A binder for the ribosome hibernation promoting factor of Bdellovibrionota has to cover a stretch of β-sheet where hydrophobic side chains lie among polar and charged ones. Burying the former is generally favorable, whereas stripping water from the latter carries a cost unless they find new partners.

Target sequence: MTLNISFKHLDPTDAIKNYTSEKSEKLRKYFNGKTAISWNFTVEKANHIAHCHLIGNNMNYFGEATTTDLYASIDLAIDKIETQLRKHKEKIKNHHKQAKETNEEESS

Starting binder, a helical minibinder of 78 residues: SEEAKQEILRLYERMMEINNIMEDKGPAFEQSNSPEARQLMREWMQLFLRMSGLLFGQSRDEREEIQEAIIEIQERNQ

Computed backbone of the complex, before any changes:
Amino acid sequence: MTLNISFKHLDPTDAIKNYTSEKSEKLRKYFNGKTAISWNFTVEKANHIAHCHLIGNNMNYFGEATTTDLYASIDLAIDKIETQLRKHKEKIKNHHKQAKETNEEESS
Amino acid sequence: SEEAKQEILRLYERMMEINNIMEDKGPAFEQSNSPEARQLMREWMQLFLRMSGLLFGQSRDEREEIQEAIIEIQERNQ
Repeated sequence: MTLNISFKHLDPTDAIKNYTSEKSEKLRKYFNGKTAISWNFTVEKANHIAHCHLIGNNMNYFGEATTTDLYASIDLAIDKIETQLRKHKEKIKNHHKQAKETNEEESS
Repeated sequence: SEEAKQEILRLYERMMEINNIMEDKGPAFEQSNSPEARQLMREWMQLFLRMSGLLFGQSRDEREEIQEAIIEIQERNQ
């Protein structure tokens, strides 16, 4: 997994980098192949903005959130990416509706 | 903007082209860490970071439009 984290108008900390890395690793587990994740964090007054761009299995995902707490913004950006993952999976299932495939087993 | 959207899609397609080149060379090619493999992976990364920067500047509606376009490209290429 390739992970890029950039900061604009706020000082980086190990705590934010470690939290972001842990959350990014959880996103990576949705994918089997090449995974790249880019984060951009910025502050405008009290607004802490988190942007996340992810490519996994050649699919493109983007999540963003703005709150007064950067950790909350990171969590919300991830939630939006997970929603996109579910939407994409549903589009694939609609193409296979006629085949009525069973859900594949959970991989360990 | 429309110009940024078109550039984002061109970057994405070039990234997919690089993936196809690596697949055509076989599974051991990327693991070889040869100068050619390293250059392709470096280009892929540079394209990804540029794509990220352009996406960070788009509106939510524009990003959704781009995502739909990417899904259509993938469904065509299968």

All structures and binding effects described here come from computation, and none has been measured. Each step makes one mutation in the working design, meaning the best binder so far. Target residues are always labelled as such, and all others belong to the binder.

Step 1 mutates Met15 to Glu in helix 1, where the methionine rests against target Ile55. Given this mutation, the binder is predicted to bind worse. Glu15 hydrogen bonds to target Asn60, but the Ile55 contact disappears, as does a hydrogen bond from Asn19 to target Lys34. A carboxylate is probably a poor neighbor for the nonpolar isoleucine. Met15 stays.

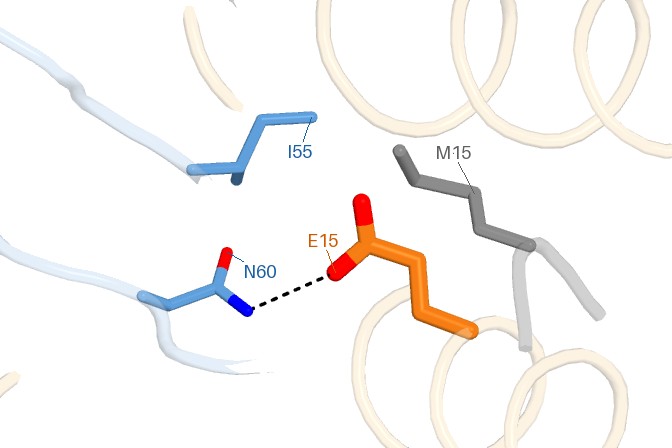
Met15 to Glu near target Ile55 and Asn60, with the old side chain in gray, the new one in orange and target residues in blue. Throughout, dashed lines are the polar contacts of just the one model drawn; the description keeps to bonds found in a majority of the models.

Step 2 changes Glu30 to Trp in helix 2, where the glutamate only grazes target Lys34. Relative to the working design, the mutation seems to disfavor complex formation in the model. Trp30 finds no lasting partner. Arg63 gains a hydrogen bond to target His51, while Asn19 loses its bond to target Lys34 and Gln67 its bond to the backbone of target Asn60. The bulky ring may act indirectly, by shifting how the binder sits.

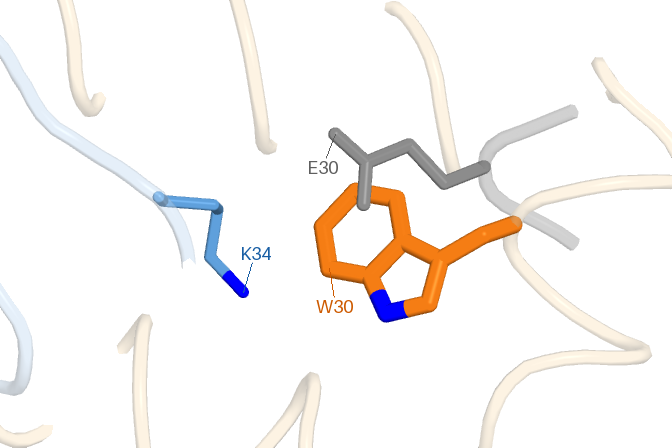
Glu30 to Trp, shown with target Lys34.

Step 3, Tyr12 to Phe, removes the hydroxyl from a helix 1 residue that hydrogen bonds to the backbone of target Asn58. Once it is introduced, the predicted interaction persists essentially unaltered. Phe12 lies against target Ile55, Asn58 and Asn60, which may offset both the missing bond and a lost contact between Leu55 and target Phe62. The working design keeps Tyr12.

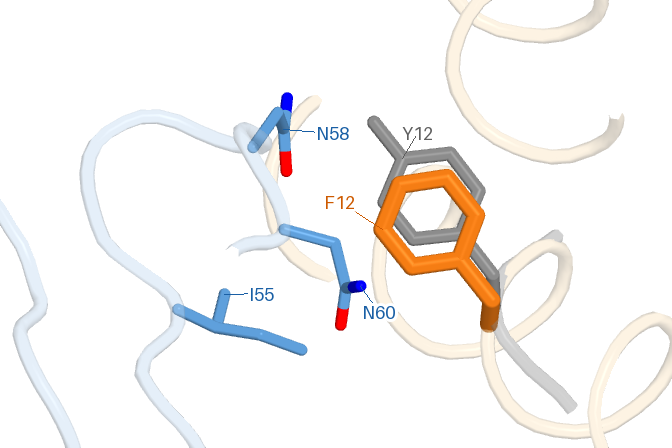
Tyr12 to Phe, with target Ile55, Asn58 and Asn60.

Step 4 mutates Phe56 to Thr in helix 3, where the ring spans target Ser38, Asn40, His51, His53 and Phe62. In this model, the change appears to leave the binder worse at binding. Thr56 reaches only target Asn40 and His51, and Gln67 replaces Arg63 against target Phe62. A short side chain apparently cannot cover this broad patch of sheet.

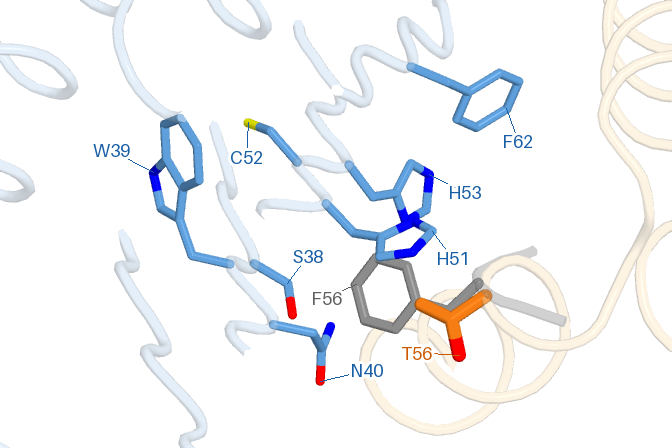
Phe56 to Thr, with target residues including Ser38, Asn40, His51, His53 and Phe62.

Step 5 changes Leu49 to Gln in helix 3, where the leucine touches target Asn4. The computed call is no real difference. Gln49 only brushes that asparagine, while Phe56 adds a contact with target Trp39 and Glu75 forms a salt bridge with target Lys91. The leucine's contribution seems either minor or easily compensated, and the mutation is not adopted.

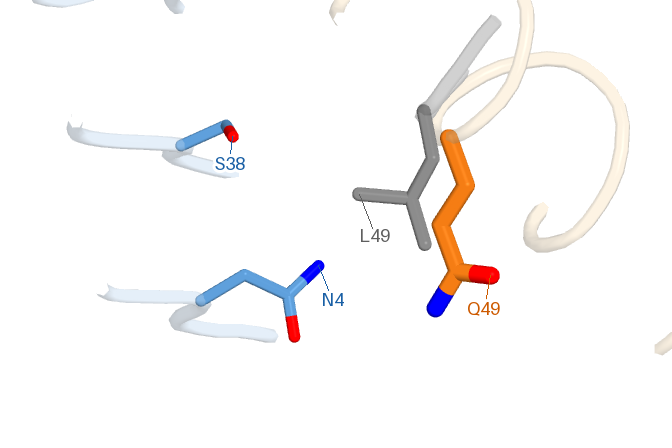
Leu49 to Gln, with target Asn4 and Ser38.

Step 6 mutates Arg63 to Phe in helix 4. The arginine lies against target Phe62 and forms a salt bridge with target Glu64. The Phe63 form is predicted to grip the target less tightly. The ring still meets target Phe62, and Phe56 picks up target Cys52, but the salt bridge is gone, along with the bond from Gln67 to the backbone of target Asn60. The missing charge is a likely cause.

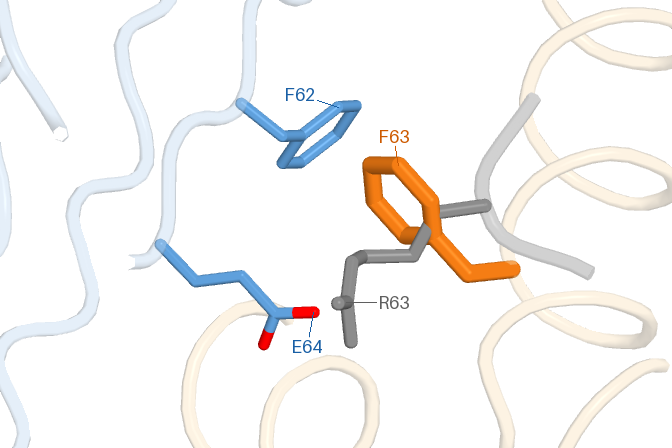
Arg63 to Phe, with target Phe62 and Glu64.

Step 7, Phe56 to Asn, returns to the ring that covers target His51, His53 and their neighbors. With this mutation, the binder is expected to bind far worse. Asn56 touches only target Asn40. As with threonine, a small polar residue leaves much of the patch uncovered, and the greater loss of contact may explain the larger penalty.

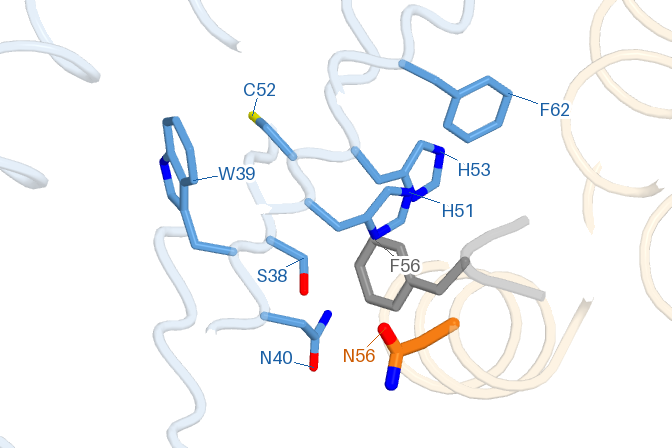
Phe56 to Asn, with target residues including Asn40, His51, His53 and Phe62.

Step 8 changes Arg63 to Lys, again at the position facing target Phe62 and Glu64. Compared with the working design, modelled complex formation seems unaffected. Lys63 preserves both the packing and the salt bridge, although Asn19 loses its bond to target Lys34. A positive charge on a flexible chain appears sufficient here. With nothing gained, Arg63 remains.

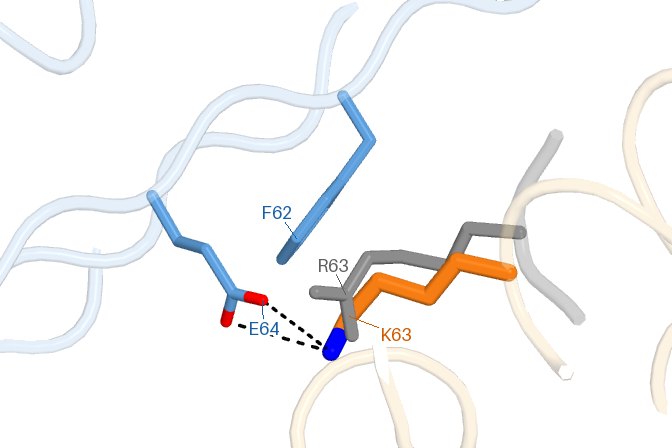
Arg63 to Lys, with target Phe62 and Glu64.

Step 9 mutates Ile71 to Trp in helix 4, where the isoleucine makes glancing contact with target His88 and Lys91. After the substitution, the computed interaction is about as strong as before. Trp71 has no stable partner, suggesting that its bulk goes unused. Phe56 gains target Trp39, while Asn19 parts from target Lys34 and Leu55 from target Phe62. Ile71 is retained.

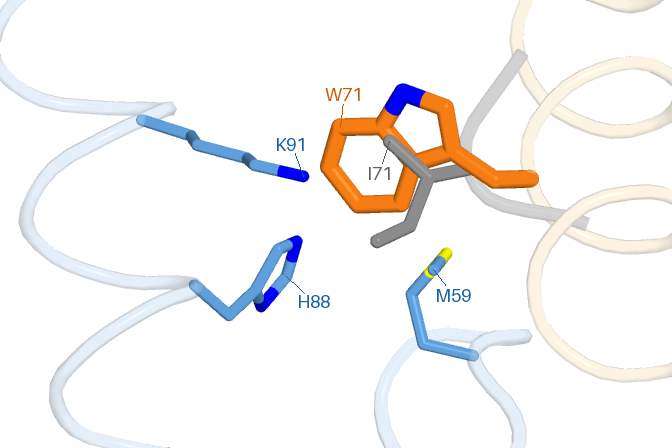
Ile71 to Trp, with target Met59, His88 and Lys91.

Step 10, Arg63 to Tyr, replaces the partner of target Phe62 and Glu64 with a polar aromatic residue. In the model, this leaves the binder poorer at binding. Tyr63 contacts target Tyr61 and Phe62, and hydrogen bonds to target Gln84 and the target backbone from Asn60 through Phe62. The salt bridge is lost, however, as is the bond from Asn19 to target Lys34. Taken with phenylalanine and lysine, this suggests that the charge matters more than added neutral contacts.

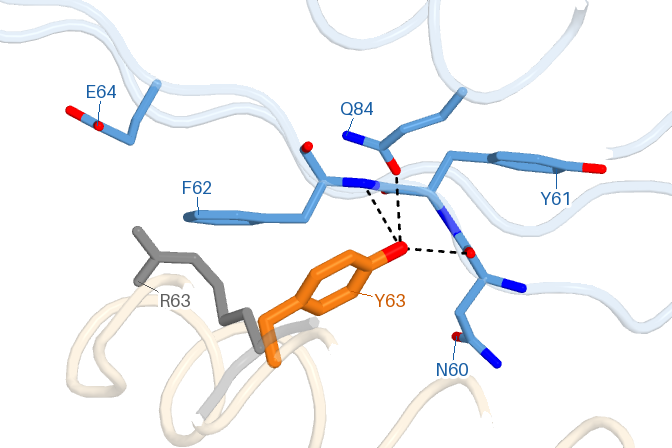
Arg63 to Tyr, with target Asn60, Tyr61, Phe62, Glu64 and Gln84.

Step 11 changes Met51 to Thr in helix 3, where the methionine lies across target His53 and Ile55. The prediction is weaker binding. Thr51 keeps only the histidine contact, although Phe56 gains target Trp39. The shorter, β-branched side chain probably fills this space less well, and it is also less suited to a helix.

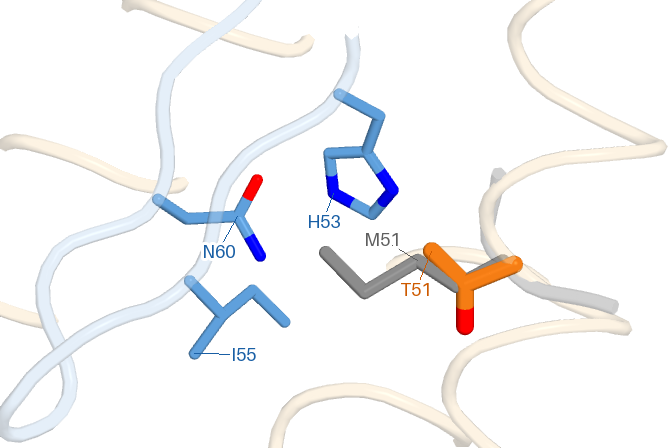
Met51 to Thr, with target His53, Ile55 and Asn60.

Step 12 mutates Glu30 to Asn, at the position just within reach of target Lys34. The Asn30 form is expected to hold the target about as tightly, and is not carried forward. It makes no persistent target contact, while Phe56 adds target Trp39. The charge here thus seems dispensable, which points to tryptophan itself as the problem in step 2.

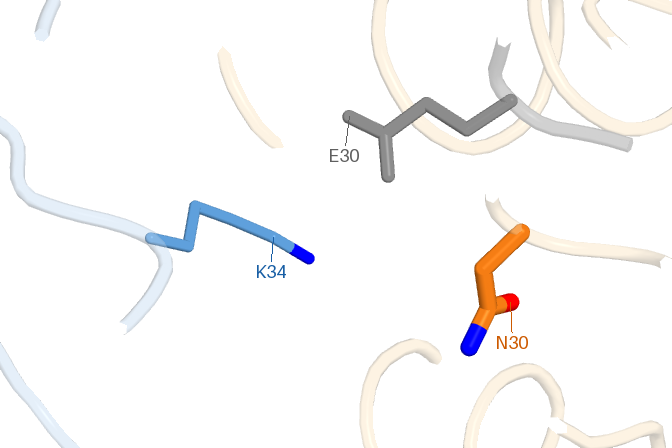
Glu30 to Asn, shown with target Lys34.

Step 13, Met15 to Tyr, puts a ring where the methionine meets target Ile55. So altered, the binder is predicted to bind worse. Tyr15 keeps that contact, adds target Asn58 and hydrogen bonds to the backbone of target Gly56. Asn19 loses its bond to target Lys34, but that also happens in neutral steps, so the contacts do not readily explain the result.

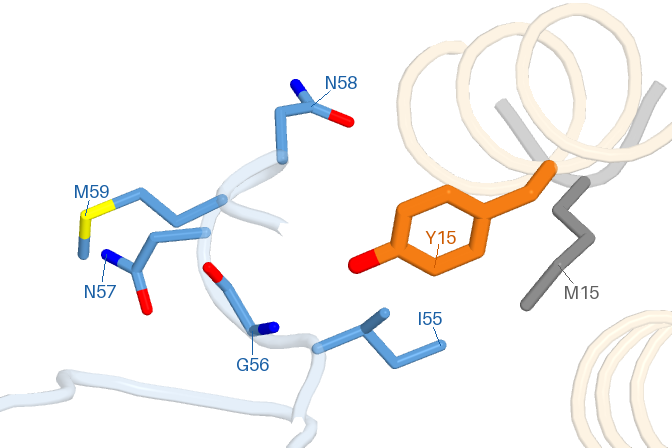
Met15 to Tyr, with target residues Ile55 through Met59.

Step 14 changes Ile71 to Phe, where the isoleucine skims target His88 and Lys91. Relative to the working design, predicted complex formation is essentially unchanged. Phe71 settles against target His88, yet as with tryptophan, an aromatic ring seems to offer little here. Ile71 stays.

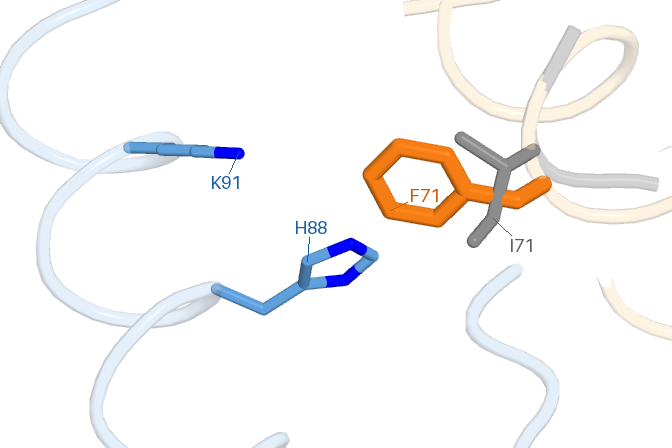
Ile71 to Phe, with target His88 and Lys91 and the old binder superimposed on the new pose.

Step 15 mutates Met22 to Glu in helix 1, where the methionine has only marginal contact with target Lys34. Once the glutamate is introduced, the modelled interaction strengthens. Glu22 forms a salt bridge with that loop lysine, and Phe56 gains target Trp39. Turning a faint contact into a charge pair probably accounts for the gain. Glu22 enters the working design.

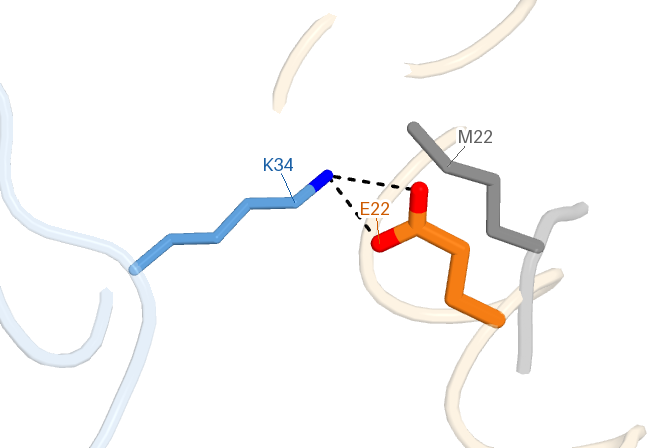
Met22 to Glu, shown with target Lys34.

Step 16 changes Met16 to Glu in helix 1, where the methionine leans on target Asn58. In this model, the binder appears better at binding than with Glu22 alone, and the mutation is kept. Glu16 itself scarcely reaches target Asn58. Tyr12 and Asn19 lose their hydrogen bonds to that residue, and Met51 leaves target Ile55. Meanwhile, Ile70 and Ile71 come against target Phe62, and Gln74 hydrogen bonds to target Asn60. The benefit may come from a resettling toward helix 4, since the glutamate's own contacts do not explain it.

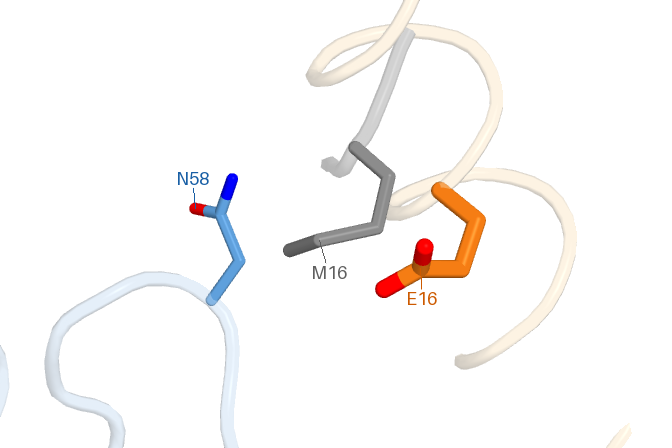
Met16 to Glu, shown with target Asn58.

The best design overall combines Met22 to Glu with Met16 to Glu. It is predicted to bind far better than the starting binder, and its interface is modelled with confidence.

Final sequence: SEEAKQEILRLYERMEEINNIEEDKGPAFEQSNSPEARQLMREWMQLFLRMSGLLFGQSRDEREEIQEAIIEIQERNQ

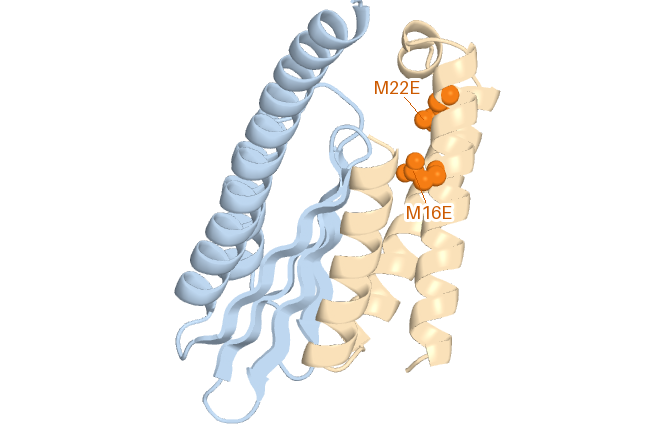
The final complex, with the target in pale blue, the binder in pale orange and the side chains of Glu16 and Glu22 as orange spheres.

The predictions favor a binder that lays large hydrophobic side chains across the target's sheet and pairs the charges around it. Position 56 is best served by its aromatic ring, and positions 15 and 51 by flexible methionines near target Ile55 and His53. Trp44 and Phe48 also cover the sheet, although no mutation tests them. The preferred charges are Arg or Lys at 63 for target Glu64, Glu at 22 for target Lys34, and Glu at 16, which is tested only alongside Glu22.

Positions 12, 49 and 71 tolerate the substitutions tried without benefiting from them. The predictions argue against small polar residues at 56, threonine at 51, neutral aromatics at 63, glutamate or tyrosine at 15, and tryptophan at 30, even where these bring new hydrogen bonds.